Side-chain chemistry of an antibody against a heavy-metal-associated domain

How can one binding surface accommodate exposed hydrophobic groups alongside charged side chains and backbone groups that need polar partners? This site poses that problem, with phenylalanine, valine, leucine and cysteine residues lying among lysines and an aspartate. It belongs to a heavy-metal-associated domain-containing protein from Bacteriovoracaceae.

Target sequence: MNKMVLVLSLIFSQSIFAAGKIDITVKGMVCSFCSQGITKKFKEEGVKDVKVDLTNHLVSLELADNQKLDNARIETILKDSGYGVEKIEIK

Starting antibody Fv: VH: EVQLVESGGGLVQPGGSLRLSCAASGFTVRGGGMHWVRQAPGKGLEWVASIYQYWELISYADSVKGRFTISADTSKNTAYLQMNSLRAEDTAVYYCARSWFGALEYWGQGTLVTVSS VL: DIQMTQSPSSLSASVGDRVTITCRASQSILLALAWYQQKPGKAPKLLIYSASSLQSGVPSRFSGSRSGTDFTLTISSLQPEDFATYYCQQSYSERGTFGQGTKVEIK

The two are predicted to dock like this:
């Protein structure tokens, strides 16, 4: 009983610390070429993957293992791109 | 306060060159997009060129590609339009604009370029 | 290039009239449309961005809407200061093309 709970706890803890996901709702992001520029800049931050959804004004980041990317840095990258941040959701 | 001030317009002969400047204040030209839009006398607005320096992206209207060069100098907070091989149809007021939220939010007052013999 | 076809090219209206100007894109541009106002001898002024978002400082009588590739600027009750030329612009592509303009004149 205790061995199985401990092993499950450790496995579950390791899964919780797997690569994080961040969803960003971006104000004013309507251009098709935005995905190139935004993807480039978030890739330079070392994120694993970037998806841009122009219909929902959404940038989805998949972080590398143990990567942290704080909200202030995200806002700076998007401000330098010419956009505002409406919402940041850490998944 | 955001301001854009164009300069460098004037009278030039066909085949000549001019360099337009757009001095910016209240934001850095590195971020967002800088644009040139022209308006021939009595005509509508025509997009000419854009630079997104942060993204390293530059684009031109077909009518000016190969003759005009857009650039930006972050140290002077200034965008430029180098215009070579000028033609009579390039005669226009040239506006500098800054994009924010996917639209041209700030405009300068324009500088007149006249190309005539 | 994405063509922006604006109509009408001109219209005459009286103060208090509801004015509607349309702009059609030659392909889908999603919400990437802006509207500008220009008075003689002046630079254009942004009214609407992202198809329907009102720019700060613009009166609420201005509104924008989209149906597919058709975009509409509406002035609900025309004021004397609204006699001007209006332009749409797509910002979907990096080659941000304008409509040809609509001149709104006093009747």
């Amino acid at each position: 009983m205790n061995k199985m709970v401990l092993v499950l706890s450790l496995i579950f803890s390791q899964s919780i610390f797997a690569a994080g996901k961040i969803d960003i709702t971006v104000k004013g992001m309507v251009c098709s070429f935005c995905s190139q520029g935004i993807t480039k800049k978030f890739k330079e931050e070392g994120v694993k993957d970037v998806k841009v959804d122009l219909t929902n004004h959404l940038v989805s980041l998949e972080l590398a293992d143990n990567q942290k990317l704080d909200n202030a840095r995200i806002e700076t990258i998007l401000k330098d791109s010419g956009y505002g941040v409406e919402k940041i959701e850490i998944k | 306060e955001v301001q854009l001030v164009e300069s460098g317009g004037g009278l030039v002969q066909p085949g000549g060159s001019l360099r337009l400047s757009c001095a910016a204040s209240g934001f850095t030209v590195r971020g967002g997009g800088m644009h040139w839009v022209r308006q021939a006398p009595g005509k509508g607005l025509e997009w000419v060129a854009s630079i997104y320096q942060y993204w390293e992206l530059i684009s031109y209207a077909d009518s000016v590609k190969g003759r005009f060069t857009i650039s930006a100098d972050t140290s002077k907070n200034t965008a430029y339009l180098q215009m070579n091989s000028l033609r009579a149809e390039d005669t226009a007021v040239y506006y500098c604009a800054r994009s924010w939220f996917g639209a041209l939010e700030y405009w300068g007052q324009g500088t007149l370029v006249t190309v005539s013999s | 290039d994405i063509q922006m076809t604006q109509s009408p090219s001109s219209l005459s209206a009286s103060v208090g009239d509801r004015v509607t100007i349309t702009c059609r894109a030659s392909q889908s541009i999603l919400l990437a449309l802006a509207w500008y106002q220009q008075k003689p001898g002046k630079a254009p002024k942004l009214l609407i961005y992202s198809a329907s978002s009102l720019q700060s400082g613009v009166p609420s009588r201005f509104s924008g809407s989209r149906s597919g590739t058709d975009f509409t600027l509406t002035i609900s009750s025309l004021q004397p200061e609204d006699f001007a030329t209006y332009y749409c612009q797509q910002s979907y592509s990096e080659r941000g093309t304008f409509g040809q303009g609509t001149k709104v004149e006093i009747k």

All structures and binding outcomes here come from computational prediction, not measurement. Numbering is sequential along each chain. Binder residues carry HC or LC, for heavy or light chain, and unmarked residues are the target's. Each variant is built from and compared with the reference, the best design so far.

1. HC tryptophan 55 to threonine alters CDR-H2, where the indole lies against Phe33, Cys34, Gly37, Ser81 and Tyr83 and hydrogen-bonds to Ser81. Against the target, the threonine form is predicted to perform worse than the reference and is dropped. Threonine reaches only Gly37 and Ser81, without the hydrogen bond. Although HC Tyr54 gains contact with Ser81, the small side chain probably leaves too much surface uncovered.

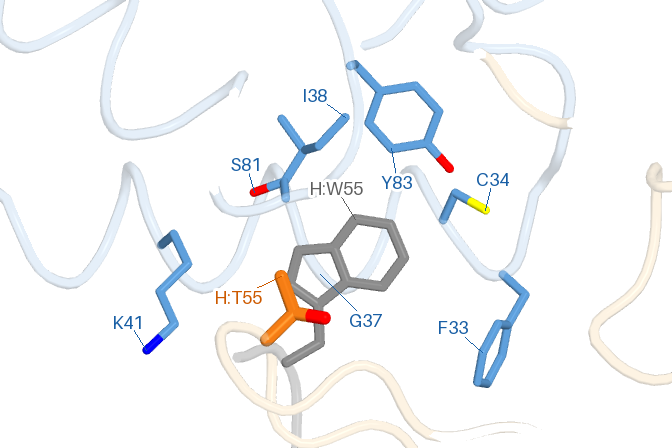
HC tryptophan 55 to threonine, with the old side chain gray, the new one orange and target residues, including Phe33, Gly37, Ser81 and Tyr83, blue. The close-ups each come from a single predicted structure, whose polar contacts are dashed; the description keeps to bonds found in a majority of the models.

2. HC tyrosine 54 to phenylalanine removes the hydroxyl from a CDR-H2 residue that rests on Lys41 and Asp80 and hydrogen-bonds through its backbone to Lys41. The modelled interaction keeps about the strength of the reference, so tyrosine stays. Phenylalanine preserves these contacts and also touches Ile77, suggesting that the hydroxyl contributes little.

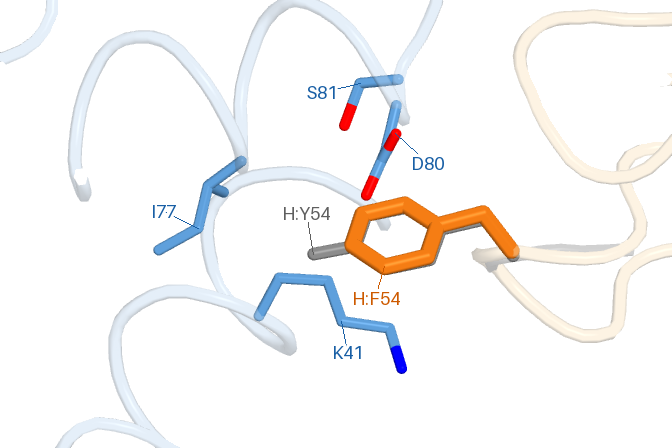
HC tyrosine 54 to phenylalanine, beside Lys41, Ile77, Asp80 and Ser81.

3. HC tyrosine 54 to leucine replaces that same ring, against Lys41 and Asp80, with a branched aliphatic group. Introducing it decreases predicted affinity, and the reference stands. Leucine keeps only the Asp80 contact, and HC Trp55 loses its hydrogen bond to Ser81. A flat ring may both cover Lys41 and help position its neighbour.

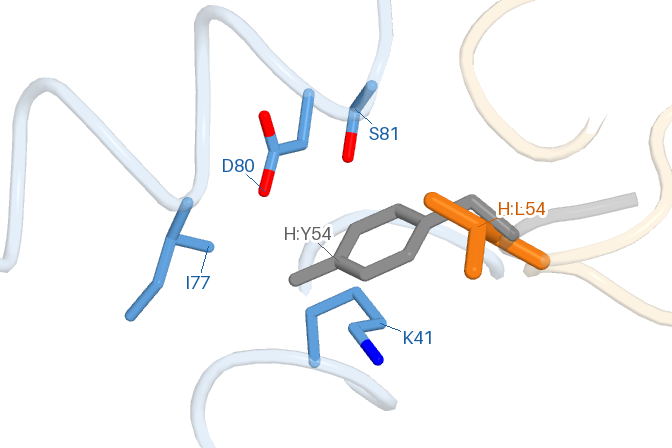
HC tyrosine 54 to leucine, beside Lys41, Ile77, Asp80 and Ser81.

4. HC tyrosine 52 to leucine changes a CDR-H2 residue that leans on Phe33. Carrying leucine, the binder forms a predicted interaction far weaker than that of the reference, and the substitution is discarded. No reliable bound arrangement emerges, so the new contacts are unknown. Loss of aromatic packing with Phe33 is a possible cause.

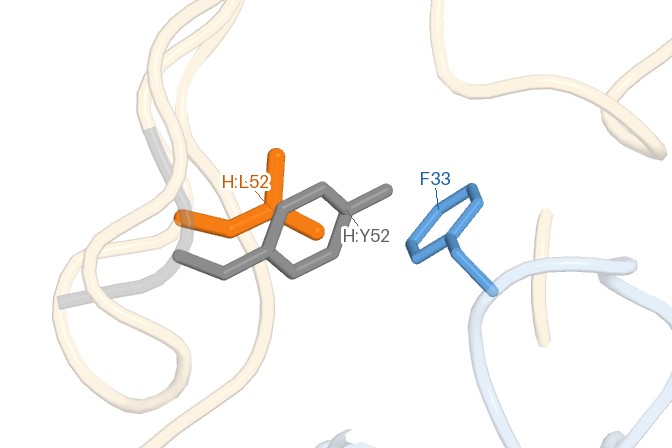
HC tyrosine 52 to leucine, with Phe33.

5. HC phenylalanine 101 to leucine alters CDR-H3, where the residue contacts Lys27, Gly28, Tyr83 and Gly84 and shares a backbone hydrogen bond with Gly82. The modelled interface is plausibly more stable, and this variant becomes the reference. Leucine retains Lys27, Tyr83 and the hydrogen bond but gives up Gly28 and Gly84. The contacts alone do not explain the gain, though the smaller side chain may fit with less strain.

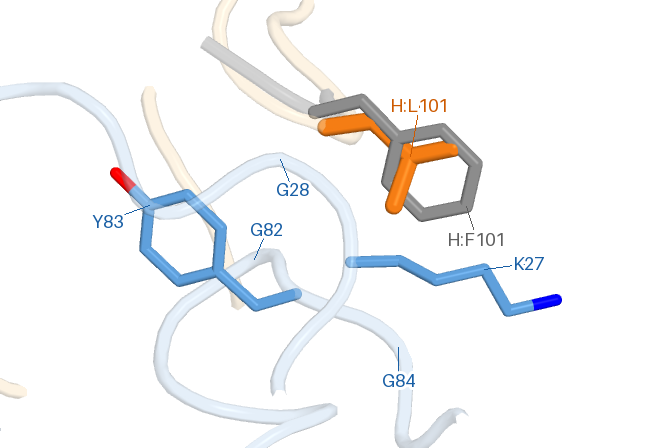
HC phenylalanine 101 to leucine, among Lys27, Gly28, Gly82, Tyr83 and Gly84.

6. LC tyrosine 92 to tryptophan enlarges a CDR-L3 residue that touches Cys31 and Ser32 and bonds backbone to backbone with Ser32. The tryptophan form is predicted to perform better than the reference and is carried forward. It keeps these interactions and adds Val30 and Leu54. The larger ring probably helps by burying hydrophobic surface that tyrosine does not reach.

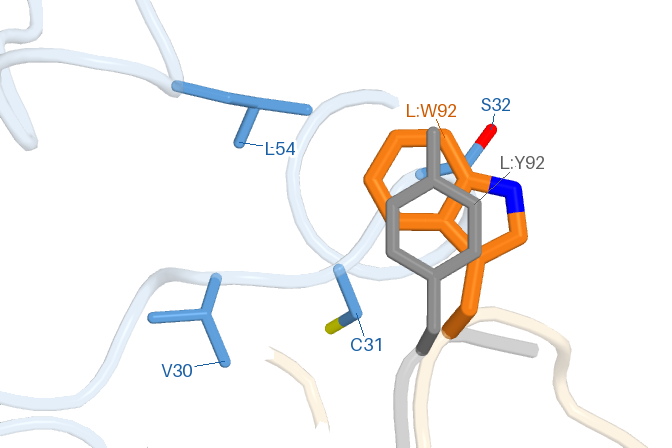
LC tyrosine 92 to tryptophan, with Val30, Cys31, Ser32 and Leu54.

7. HC tyrosine 54 to lysine puts a positive charge where the ring, in the current reference, meets Lys41, Ile77, Asp80 and Ser81. The computed interaction loses a great deal of strength, and tyrosine is retained. Lysine touches only Lys41, without the backbone hydrogen bond. Asp80 loses its salt bridge with HC Arg30 and its backbone bond with HC Gly32, and HC Trp55 leaves Cys34, although LC Trp92 gains a hydrogen bond to Ser32. Repulsion from Lys41 may compound the loss of the ring.

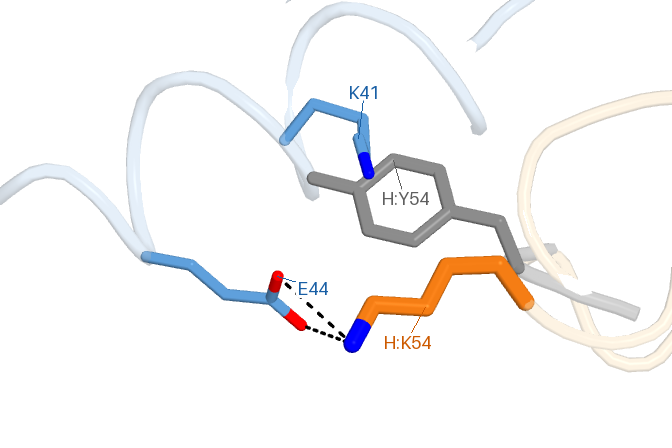
HC tyrosine 54 to lysine, near Lys41 and Glu44, with the old binder overlaid on the new pose.

8. HC tyrosine 54 to tryptophan offers a larger ring in place of the one contacting Lys41, Ile77, Asp80 and Ser81. The substitution decreases expected affinity and is not kept. Tryptophan touches Lys41 and Asp80 but lacks the backbone bond to Lys41. HC Trp55 loses hydrogen bonds to Lys40 and Ser81, and LC Leu31 leaves Val30, while LC Trp92 gains a bond to Ser32. The extra bulk seems to unsettle the surrounding fit.

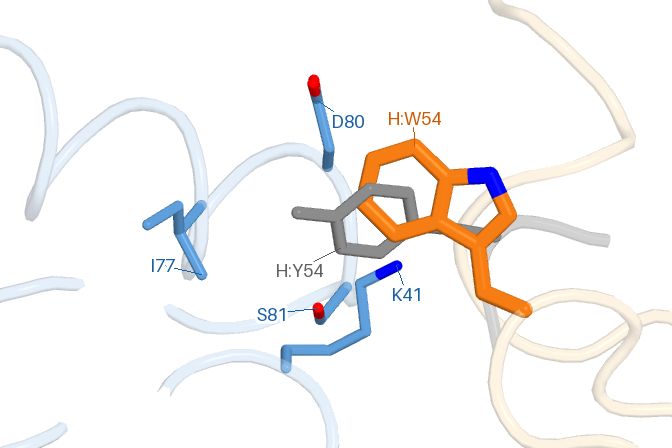
HC tyrosine 54 to tryptophan, beside Lys41, Ile77, Asp80 and Ser81.

9. LC alanine 32 to arginine replaces a CDR-L1 methyl group that sits against Val30. Carrying arginine, the binder forms a much weaker predicted interaction, so alanine remains. Arginine contacts Met29 and Cys31 and hydrogen-bonds to the Met29 backbone, but neither it nor LC Leu31 holds Val30, and HC Trp55 parts from Lys41. A new hydrogen bond apparently cannot repay the cost of fitting a long, charged group onto this hydrophobic patch.

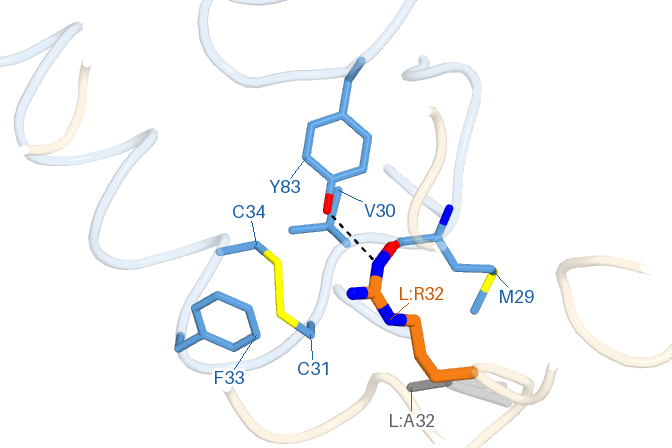
LC alanine 32 to arginine, with target residues including Met29, Val30 and Cys31.

10. LC leucine 30 to phenylalanine changes a CDR-L1 residue that only grazes Leu54. The modelled interface is plausibly more stable, and the variant becomes the reference. Phenylalanine settles against both Val30 and Leu54, and LC Ser50 also comes into contact with Val30. Fuller burial of the patch already touched by LC Trp92 is the likely benefit.

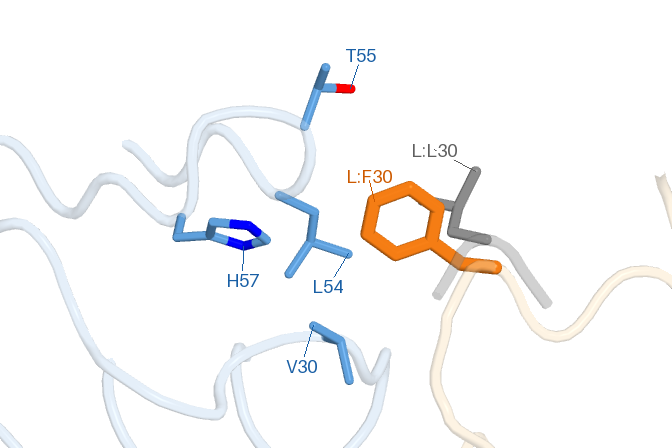
LC leucine 30 to phenylalanine, with Val30, Leu54, Thr55 and His57.

11. LC tryptophan 92 to tyrosine restores the starting residue where the indole spans Val30, Cys31, Ser32 and Leu54. The tyrosine form is predicted to perform far worse than the reference, so tryptophan stays. Tyrosine contacts only Cys31 and Ser32, and here the backbone bond to Ser32 also disappears. LC Phe30 apparently cannot replace the indole's coverage of Val30 and Leu54.

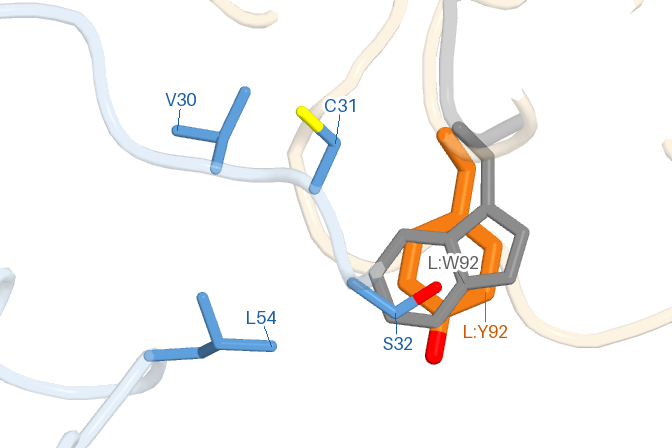
LC tryptophan 92 to tyrosine, with Val30, Cys31, Ser32 and Leu54.

12. HC glycine 32 to serine adds a side chain in CDR-H1, where the backbone hydrogen-bonds to that of Asp80. The computed interaction loses much of its strength, and glycine is kept. Serine merely brushes Asp80, and the bond is gone. HC Tyr54 leaves Ile77 and HC Trp55 loses hydrogen bonds to Gly37 and Lys40, though LC Trp92 gains one to Ser32. Glycine probably permits a close approach or backbone conformation that serine does not.

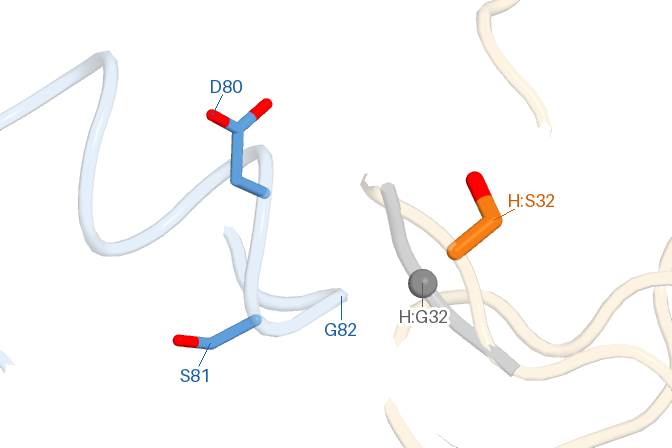
HC glycine 32 to serine, near Asp80, Ser81 and Gly82.

13. LC serine 93 to threonine adds a methyl group to a CDR-L3 residue in marginal contact with Phe33. Introducing it leaves predicted affinity essentially unchanged, and serine stays. Threonine also just skims Phe33, while LC Ala32 gains Cys31 and HC Tyr54 loses Ile77. This position appears too peripheral for so small a change to matter.

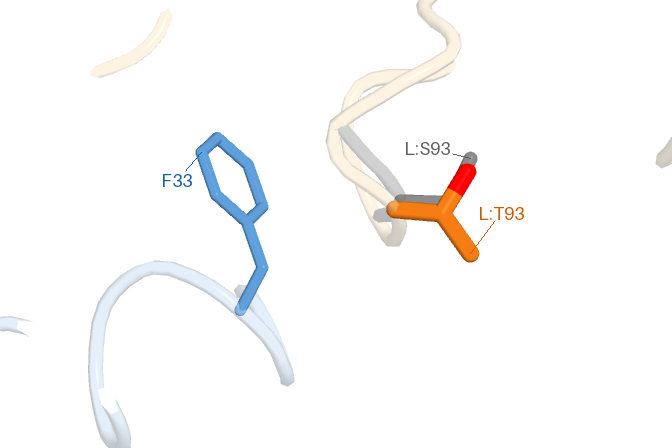
LC serine 93 to threonine, with Phe33.

14. HC tryptophan 55 to arginine replaces a residue that now contacts Phe33, Cys34, Gly37, Lys41, Ser81 and Tyr83, with hydrogen bonds to Gly37, Lys40 and Ser81. Carrying arginine, the binder forms a far weaker predicted interaction, and the reference is unchanged. Its placement is too uncertain to assign contacts. A flexible cation is presumably a poor substitute for a broad ring, especially near Lys40 and Lys41.

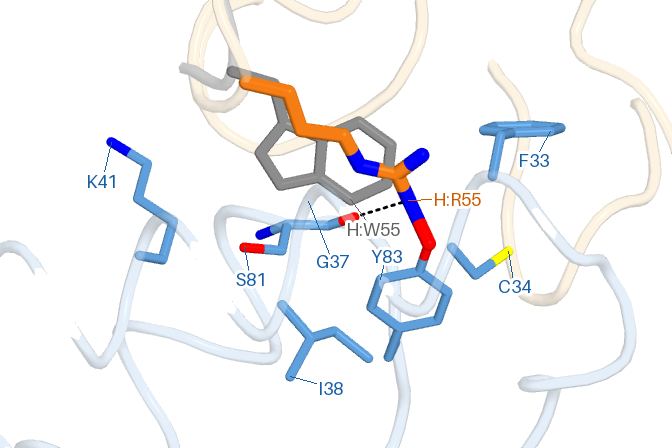
HC tryptophan 55 to arginine, with target residues including Phe33, Gly37, Lys41 and Tyr83.

15. HC tyrosine 52 to tryptophan enlarges the ring that lies against Phe33. The modelled interface is plausibly as stable as before, and tyrosine is retained. Tryptophan still meets Phe33, while HC Tyr54 loses Ile77. Taken with the leucine variant, this suggests that an aromatic face matters here more than its exact size.

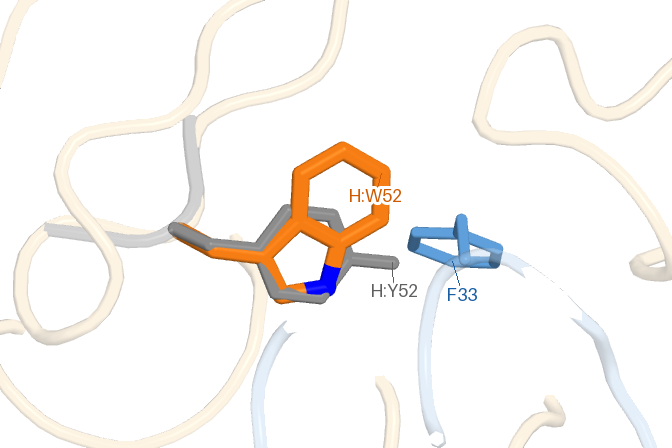
HC tyrosine 52 to tryptophan, with Phe33.

16. HC tyrosine 54 to threonine shortens a residue that covers Lys41, Ile77 and Asp80 and bonds through its backbone to Lys41. The threonine form is predicted to perform worse than the reference and is set aside. It makes only glancing contact with Lys40 and Lys41, and LC Ser50 loses Val30. Like leucine, it probably cannot span the surface that the ring covers.

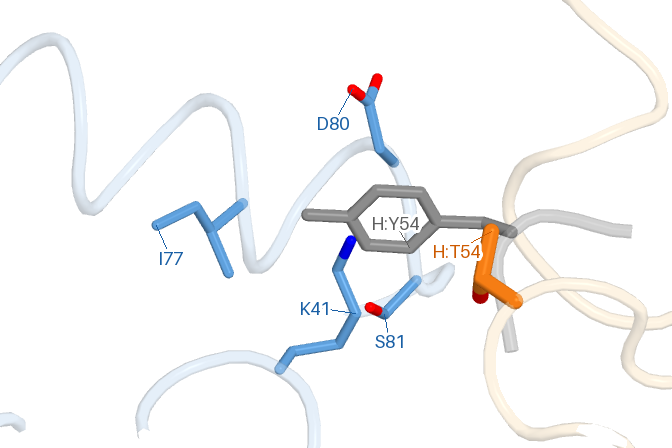
HC tyrosine 54 to threonine, beside Lys41, Ile77, Asp80 and Ser81.

The best design overall is variant 10, which combines HC phenylalanine 101 to leucine, LC tyrosine 92 to tryptophan and LC leucine 30 to phenylalanine. It is predicted to perform far better than the start, and its interface is modelled with confidence.

Final sequence: VH: EVQLVESGGGLVQPGGSLRLSCAASGFTVRGGGMHWVRQAPGKGLEWVASIYQYWELISYADSVKGRFTISADTSKNTAYLQMNSLRAEDTAVYYCARSWLGALEYWGQGTLVTVSS VL: DIQMTQSPSSLSASVGDRVTITCRASQSIFLALAWYQQKPGKAPKLLIYSASSLQSGVPSRFSGSRSGTDFTLTISSLQPEDFATYYCQQSWSERGTFGQGTKVEIK

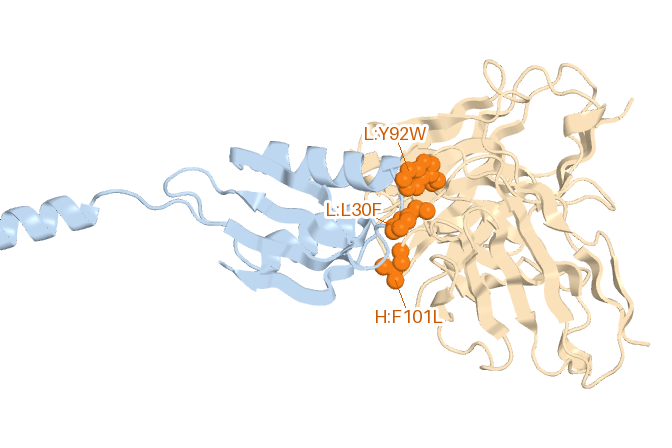
The final complex, with the target pale blue, the binder pale orange and side chains that differ from the start as orange spheres.

For this target, the predictions favor aromatic cover of exposed hydrophobic surface with backbone hydrogen bonds left intact. Around Val30 and Leu54, that means tryptophan at LC 92, phenylalanine at LC 30 and a small alanine at LC 32. Around Phe33 and Lys41, it means tryptophan at HC 55, tyrosine or tryptophan at HC 52, and a single aromatic ring, tyrosine or phenylalanine, at HC 54. Glycine is favored at HC 32 against the Asp80 backbone, and leucine over phenylalanine at HC 101 beside Lys27 and Tyr83. Salt bridges from HC Arg30 to Asp80 and HC Glu56 to Lys40 accompany this packing, although no variant tests them directly.

The predictions disfavor positive charge at HC 54, HC 55 or LC 32, loss of the CDR-H2 rings, and extra bulk at HC 32 or HC 54. A larger side chain appears to help where it reaches additional hydrophobic surface without disturbing its neighbours.